Designing a minibinder against a DUF5615 protein from Oscillatoriales

The binder covers the exposed edge of a β-strand and the largely hydrophobic surface on either side of it, on a DUF5615 domain-containing protein from Oscillatoriales. All structures and changes in binding described here come from computation, not experiment.

Target sequence: MSLNYLLDENVNPVYQIQLRRQAPDLVVRAVGDPATPPKGTQDPEILCWCEEYDFVLVTNNRKSMPVHLADHLTEGRHVPGIFILR

Starting binder: QPKVKILATFTVEVGGKEVEVVFRYDSSNGYYYIDLDDSAELWFSAKSVDRLAGVIDLEEGEEEEEEEEEEEIARRFMRSFQPLIELILLQ

Co-folded model of the target and the binder:
């Protein structure tokens, strides 16, 4: 069993490249890819997409993403997970 | 009562580098947190932890071991995304 990963548009593209090399069976998408949210989609909408499609979000947005997740959960919503990178 | 509890603190070795891991649980929302030193903060629903730590109690644990210690749960869970952990810590 593995999780699916959606990379935020600002995450270093090396993560997508290297994840695909090291774990080729892993589903890794990036914002702006076909069938994903278009670039420029706001964080709350990204979280709703991740909930609907069962993706873990990978983001470097340490300042605002915790607030967005808290708001999302307060509305009774969920996500599989979020990786907040440095 | 505190809503966020530290379940375990331990060290893992990744590529010869020792990394402190803090495993936390927030009872107000049911989410688990894994802090990887200063490199990342990982947030997971209880469903994700159960799914990836492996149906720990469904087939074998029900007869021999009902629950595993929190550190062992965290280690098993982290193995499921080890390639990402390595990228985070070794970049």
């Amino acid at each position: 069993m593995s999780l699916n990963y959606l990379l935020d548009e600002n995450v270093n593209p090396v993560y997508q490249i290297q994840l695909r090399r090291q774990a080729p069976d892993l589903v890794v998408r990036a914002v702006g890819d076909p069938a994903t949210p278009p670039k420029g989609t706001q964080d709350p909408e990204i979280l709703c997409w991740c909930e609907e499609y069962d993706f873990v979000l990978v983001t470097n947005n340490r300042k605002s993403m915790p607030v967005h997740l808290a708001d999302h959960l307060t509305e009774g919503r969920h996500v599989p997970g979020i990786f907040i990178l440095r | 009562q505190p809503k966020v509890k530290i379940l375990a603190t331990f060290t893992v070795e990744v590529g010869g580098k020792e990394v402190e891991v803090v495993f936390r649980y927030d009872s107000s929302n049911g989410y688990y947190y894994i802090d990887l030193d200063d490199s990342a903060e990982l947030w997971f629903s209880a469903k994700s932890v159960d799914r990836l730590a492996g149906v720990i109690d469904l087939e074998e644990g029900e007869e021999e071991e009902e629950e595993e210690e929190e550190e062992e749960i965290a280690r098993r869970f982290m193995r499921s995304f080890q390639p990402l952990i390595e990228l985070i810590l070794l970049q």

The binder's fourth strand pairs with the target backbone at I82, I84 and R86. On one side, its second helix lies against the target's Y5, Y15, L19 and F83; on the other, its Y31 and W43 meet the target helix bearing L69 and L73. Each design adds mutations to the incumbent, the best binder so far.

S45V + S48F + L52M is predicted to diminish binding sharply. Both serines give up hydrogen bonds to the backbone of target P80 in exchange for nonpolar contact, while M52 keeps target M1 but loses S2 and L3. Leaving that backbone without its polar partners may be costly.

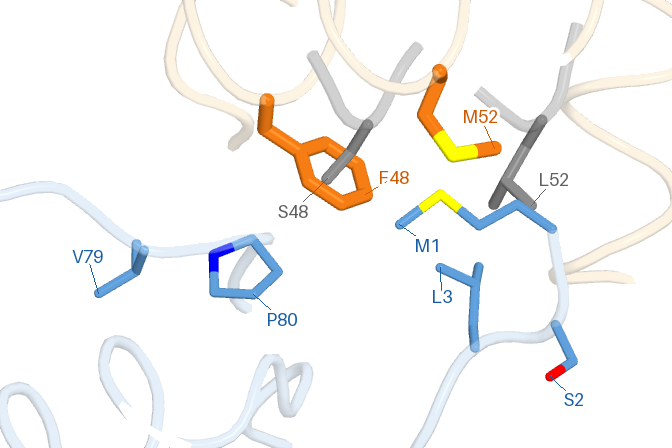
S48F and L52M near target M1, L3 and P80, with old side chains gray, new ones orange and target residues blue, as in every close-up. The close-ups each come from a single predicted structure, whose polar contacts are dashed; some don't hold up in repeat predictions, and the text doesn't count them.

With Y31F + W43L, the modelled interaction gets weaker. Lacking a hydroxyl, F31 cannot hydrogen-bond to the backbone of target V79. The smaller L43 preserves strand pairing and touches target I84, but no longer lies against L69 or I82. Either loss could matter in this setting.

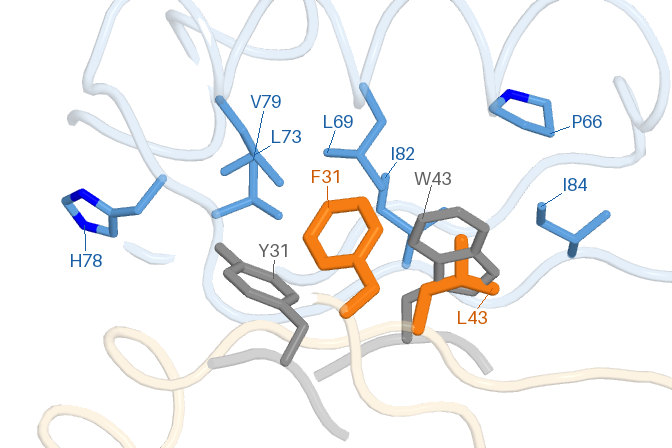
W43L and Y31F beside target L69, L73, V79, I82 and I84.

F44L + P83R + E86L is expected to reduce affinity. The binder's F44 rests on target L3 and F83, whereas leucine only grazes the surface. On the second helix, R83 loses proline's contact with target A23, L86 finds no lasting partner, and nearby L84 and L87 slip off target Y15.

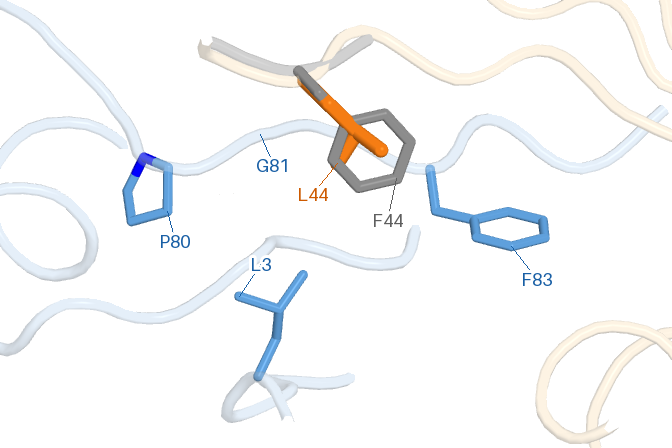
F44L with target L3, P80, G81 and F83.

A40H + L42I is predicted to be deleterious. I42 meets target F83 as leucine did, but the larger H40 lies against R86 instead of L85, and the backbone hydrogen bond between binder S39 and target R86 disappears. Histidine may disturb this end of the strand pairing.

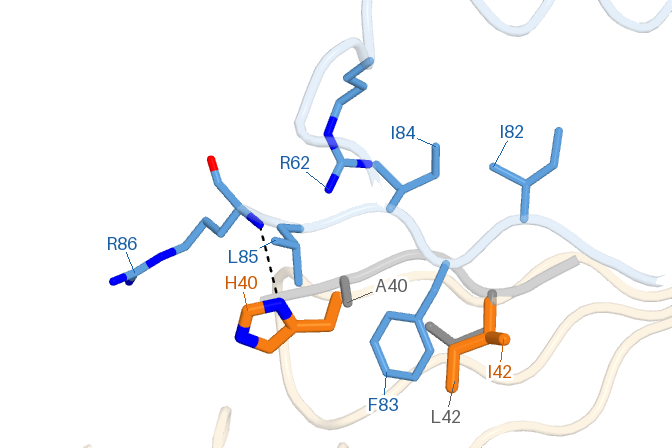
A40H and L42I along target F83, L85 and R86.

N29R + S45D is predicted to boost binding. R29 leaves the target's L73 for P66 and A70. D45 trades serine's backbone bond to target P80 for hydrogen bonds to H78 and the V79 backbone, just as binder Y31 releases that backbone. Aspartate plausibly suits this loop because it accepts hydrogen bonds, which the side chain of valine could not, though arginine may share the credit. This design becomes the incumbent.

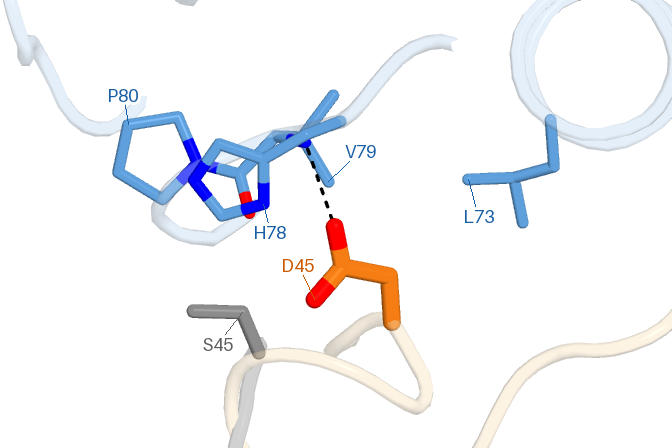
S45D beside target L73, H78, V79 and P80.

The modelled interaction gets much weaker with E41W + K47F. In the incumbent, E41 forms salt bridges with target R62 and R86. Tryptophan touches both arginines but cannot balance their charge, a likely source of the penalty. F47, like lysine, simply rests against target H78.

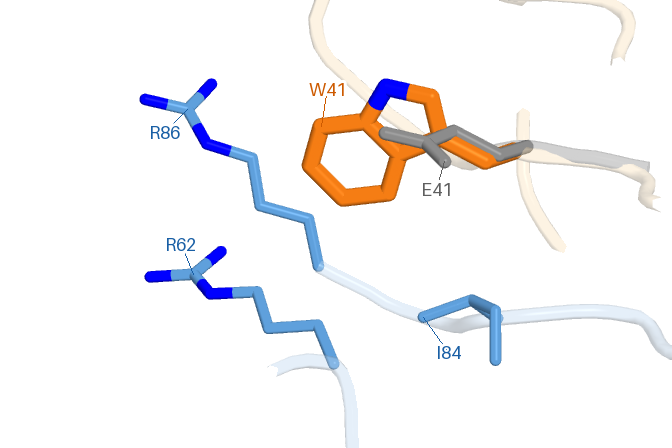
E41W among target R62, I84 and R86.

K47Q + F81Y is predicted to be neutral. Glutamine adds a hydrogen bond to target H78, and tyrosine occupies phenylalanine's place against target L3, Y5, V56 and F83. Neither new polar group brings an evident gain, and the incumbent stays.

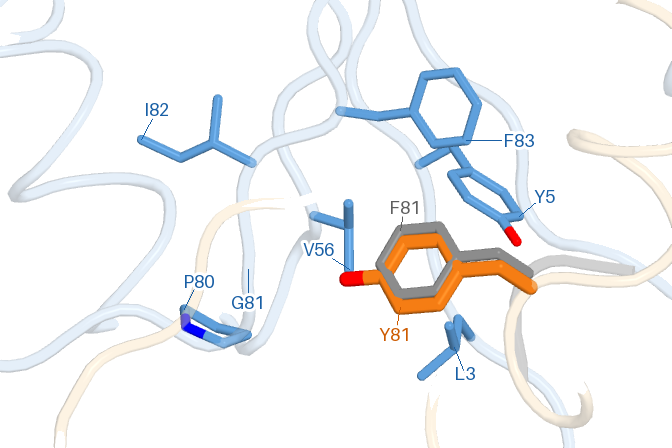
F81Y against target L3, Y5, V56 and F83.

Y31F + S39E + K47Q leaves predicted affinity about the same and is not adopted. F31 keeps tyrosine's contacts with target P66, L69 and L73, and the hydroxyl now has no bond to lose. E39 holds target R86 through its backbone, as serine did, and Q47 again bonds to target H78.

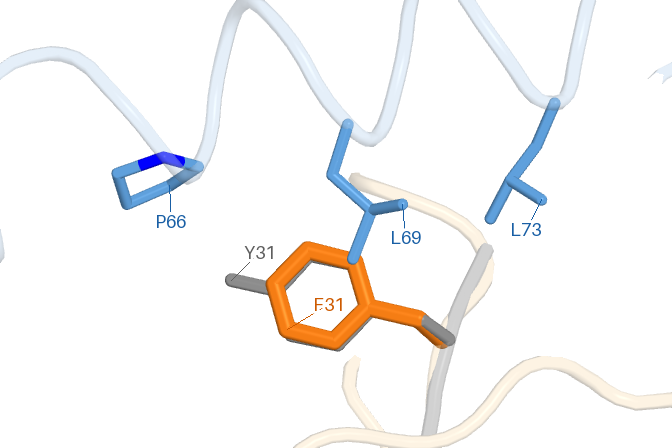
Y31F against target P66, L69 and L73.

R29M + Y31I + W43F is expected to reduce affinity greatly. All three positions lose target P66, and F43 also gives up R62, M65 and I82. Shrinking these side chains together probably leaves too little cover over the target helix.

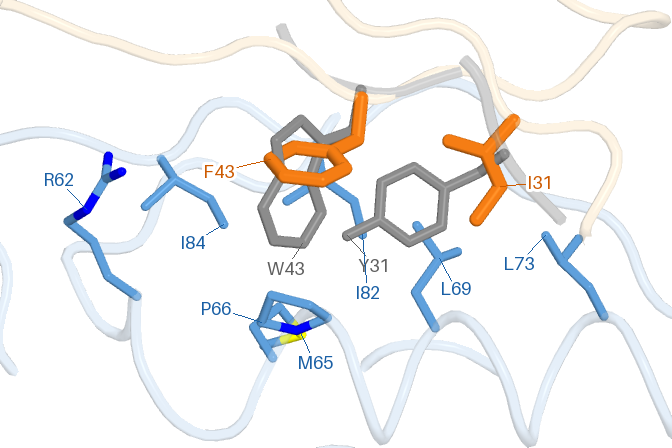
W43F and Y31I near target R62, M65, P66, L69 and I82.

L42E + L84Y is predicted to be severely deleterious, and the binder can no longer be placed reliably on the target. Both leucines had touched target F83, with L84 also nestled among Y5, L19 and V58. A charge or a bulky ring could disrupt this hydrophobic cluster, but that is inference from the incumbent alone.

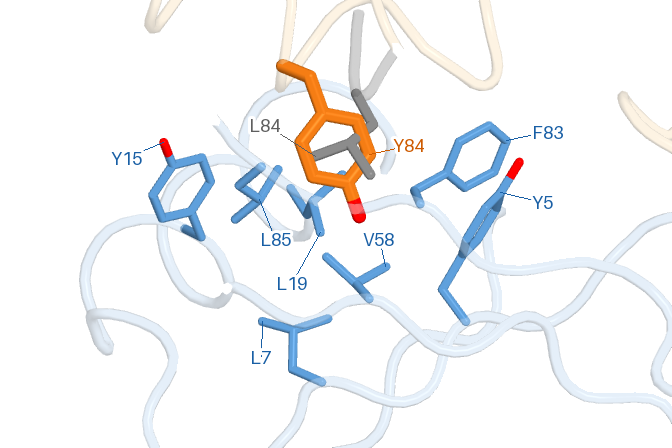
L84Y with target Y5, L19, V58 and F83.

With S39E + F44L, the modelled interaction is essentially unchanged, so the incumbent stands. The backbone bond from position 39 to target R86 survives. Binder F44 has already withdrawn from target L3 and F83 and only brushes P80 and G81, which may be why leucine is tolerated here.

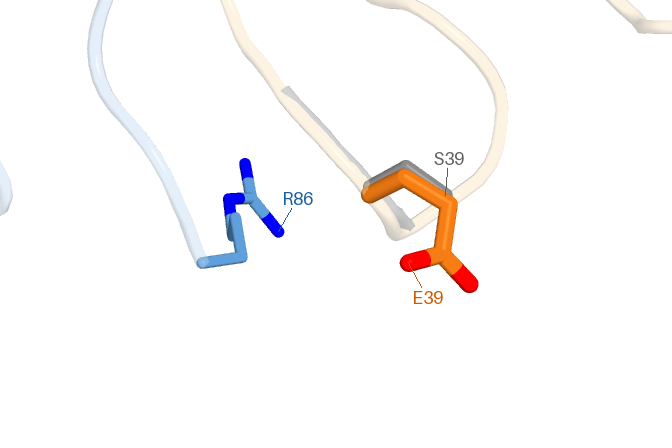
S39E next to target R86.

Y31F + S48M is expected to enhance affinity. F31 retains the same target partners, while M48 settles against target M1 and P80, where serine now made little contact. Binder R51 and L52 also reach M1, and R51 forms a salt bridge with target D54. Methionine is the likelier contributor, since Y31F appeared in a neutral design; its flexibility may fit better than phenylalanine did in different company. Both mutations pass into the new incumbent.

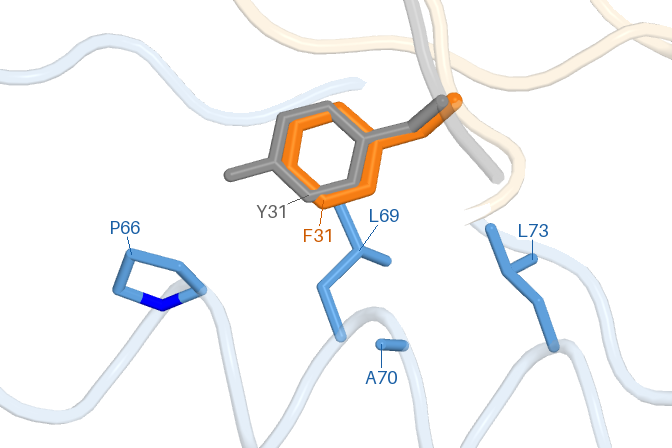
Y31F beside target P66, L69, A70 and L73.

L84I + I88L is predicted to diminish binding greatly. Binder I84 loses target Y15 but keeps Y5, L19, V58 and F83, while L88 adds target L85. Binder E41 also loses some packing. These modest changes hardly explain the drop, though a β-branched residue may sit poorly at this helical position.

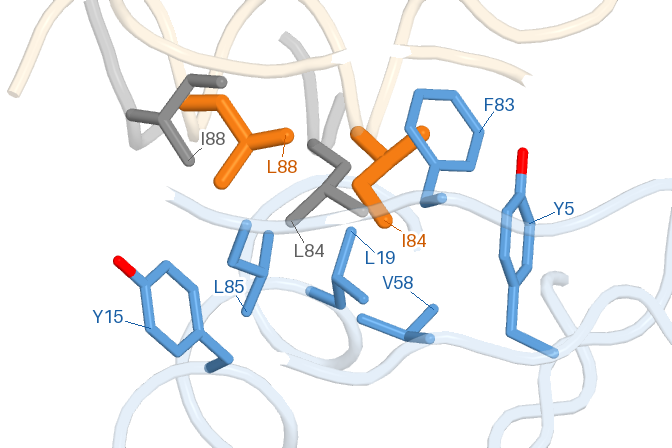
L84I and I88L among target Y5, Y15, L19, F83 and L85.

The modelled interaction gets weaker with S80V + L84V + E86G. V80 still touches target L3 but loses serine's hydrogen bonds to M1 and Y5, and the shorter V84 misses target Y15 and V58. Binder position 86 has no stable contact either way, although glycine could loosen the helix.

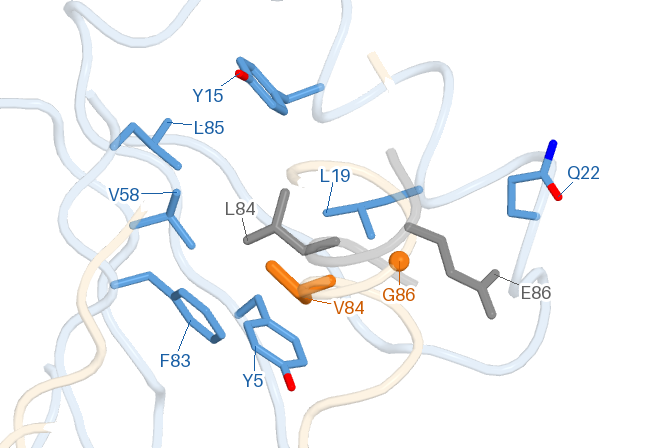
L84V and E86G with target Y15, Q22, V58 and F83.

D38G + L42I + W43L is predicted to be beneficial. G38, like aspartate, scarcely meets target R86, and I42 stays on F83. L43 sheds side-chain contact with target M65 and I82 but keeps P66, L69, I84 and the strand pairing. Binder L36 gains target F83, while E41 loses its salt bridge to R62. The contacts do not readily explain the gain, and L42I and W43L each appeared in poorer designs, so context or the glycine may matter. All three are carried forward.

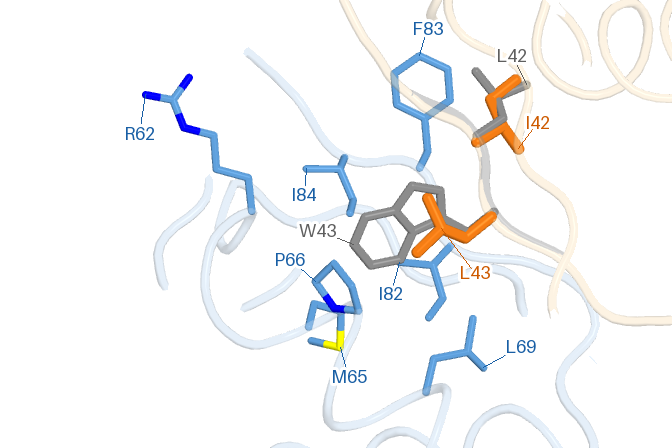
W43L and L42I with target M65, P66, L69, I82, F83 and I84.

V55F + S80A + F81Y is expected to reduce affinity substantially. Binder position 55 stays clear of the target, and Y81 adds contact with target L3 and a hydrogen bond to the P80 backbone. A80, however, loses the bonds to target M1 and Y5. As F81Y was tolerated earlier, suspicion falls on that loss or on F55 crowding the binder's own fold.

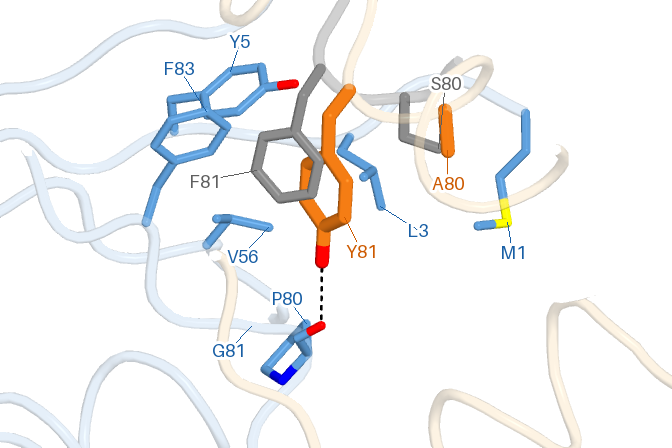
F81Y and S80A near target M1, L3, Y5, P80 and F83.

The best design overall carries N29R + Y31F + D38G + L42I + W43L + S45D + S48M. It has a confidently modelled interface and is predicted to bind far better than the starting binder.

Final binder: QPKVKILATFTVEVGGKEVEVVFRYDSSRGFYYIDLDGSAEILFDAKMVDRLAGVIDLEEGEEEEEEEEEEEIARRFMRSFQPLIELILLQ

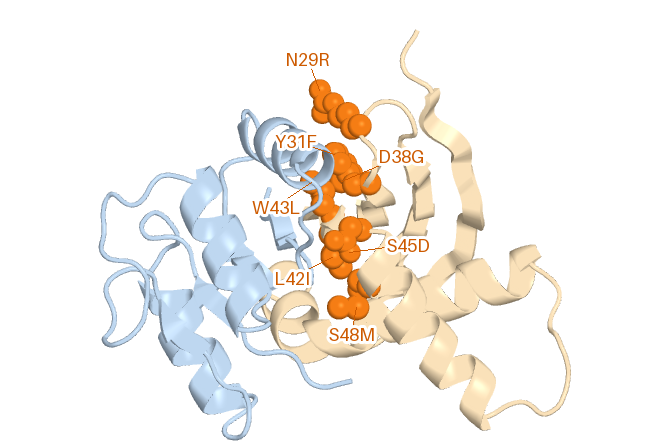
The final complex, with the target pale blue, the binder pale orange and side chains that differ from the start as orange spheres.

The predictions favor a binder whose positions 39, 41 and 43 pair with the target's edge strand, with hydrophobic side chains on both flanks. Around target F83, that means leucine or isoleucine at binder 42, an aromatic ring at 81 and leucine at 84. Over target P66 and L69, it means an aromatic at 31 and, depending on context, leucine or tryptophan at 43. At the rim, the favored binder has arginine at 29, aspartate at 45 for target H78 and V79, methionine at 48 for M1 and P80, and serine at 80 for M1 and Y5.

Because mutations came in groups, the warnings are tentative. The predictions argue against bulk at binder 40, replacing glutamate with an aromatic at 41, charge at 42, either branching or enlarging the leucine at 84, and removing the hydroxyl at 80.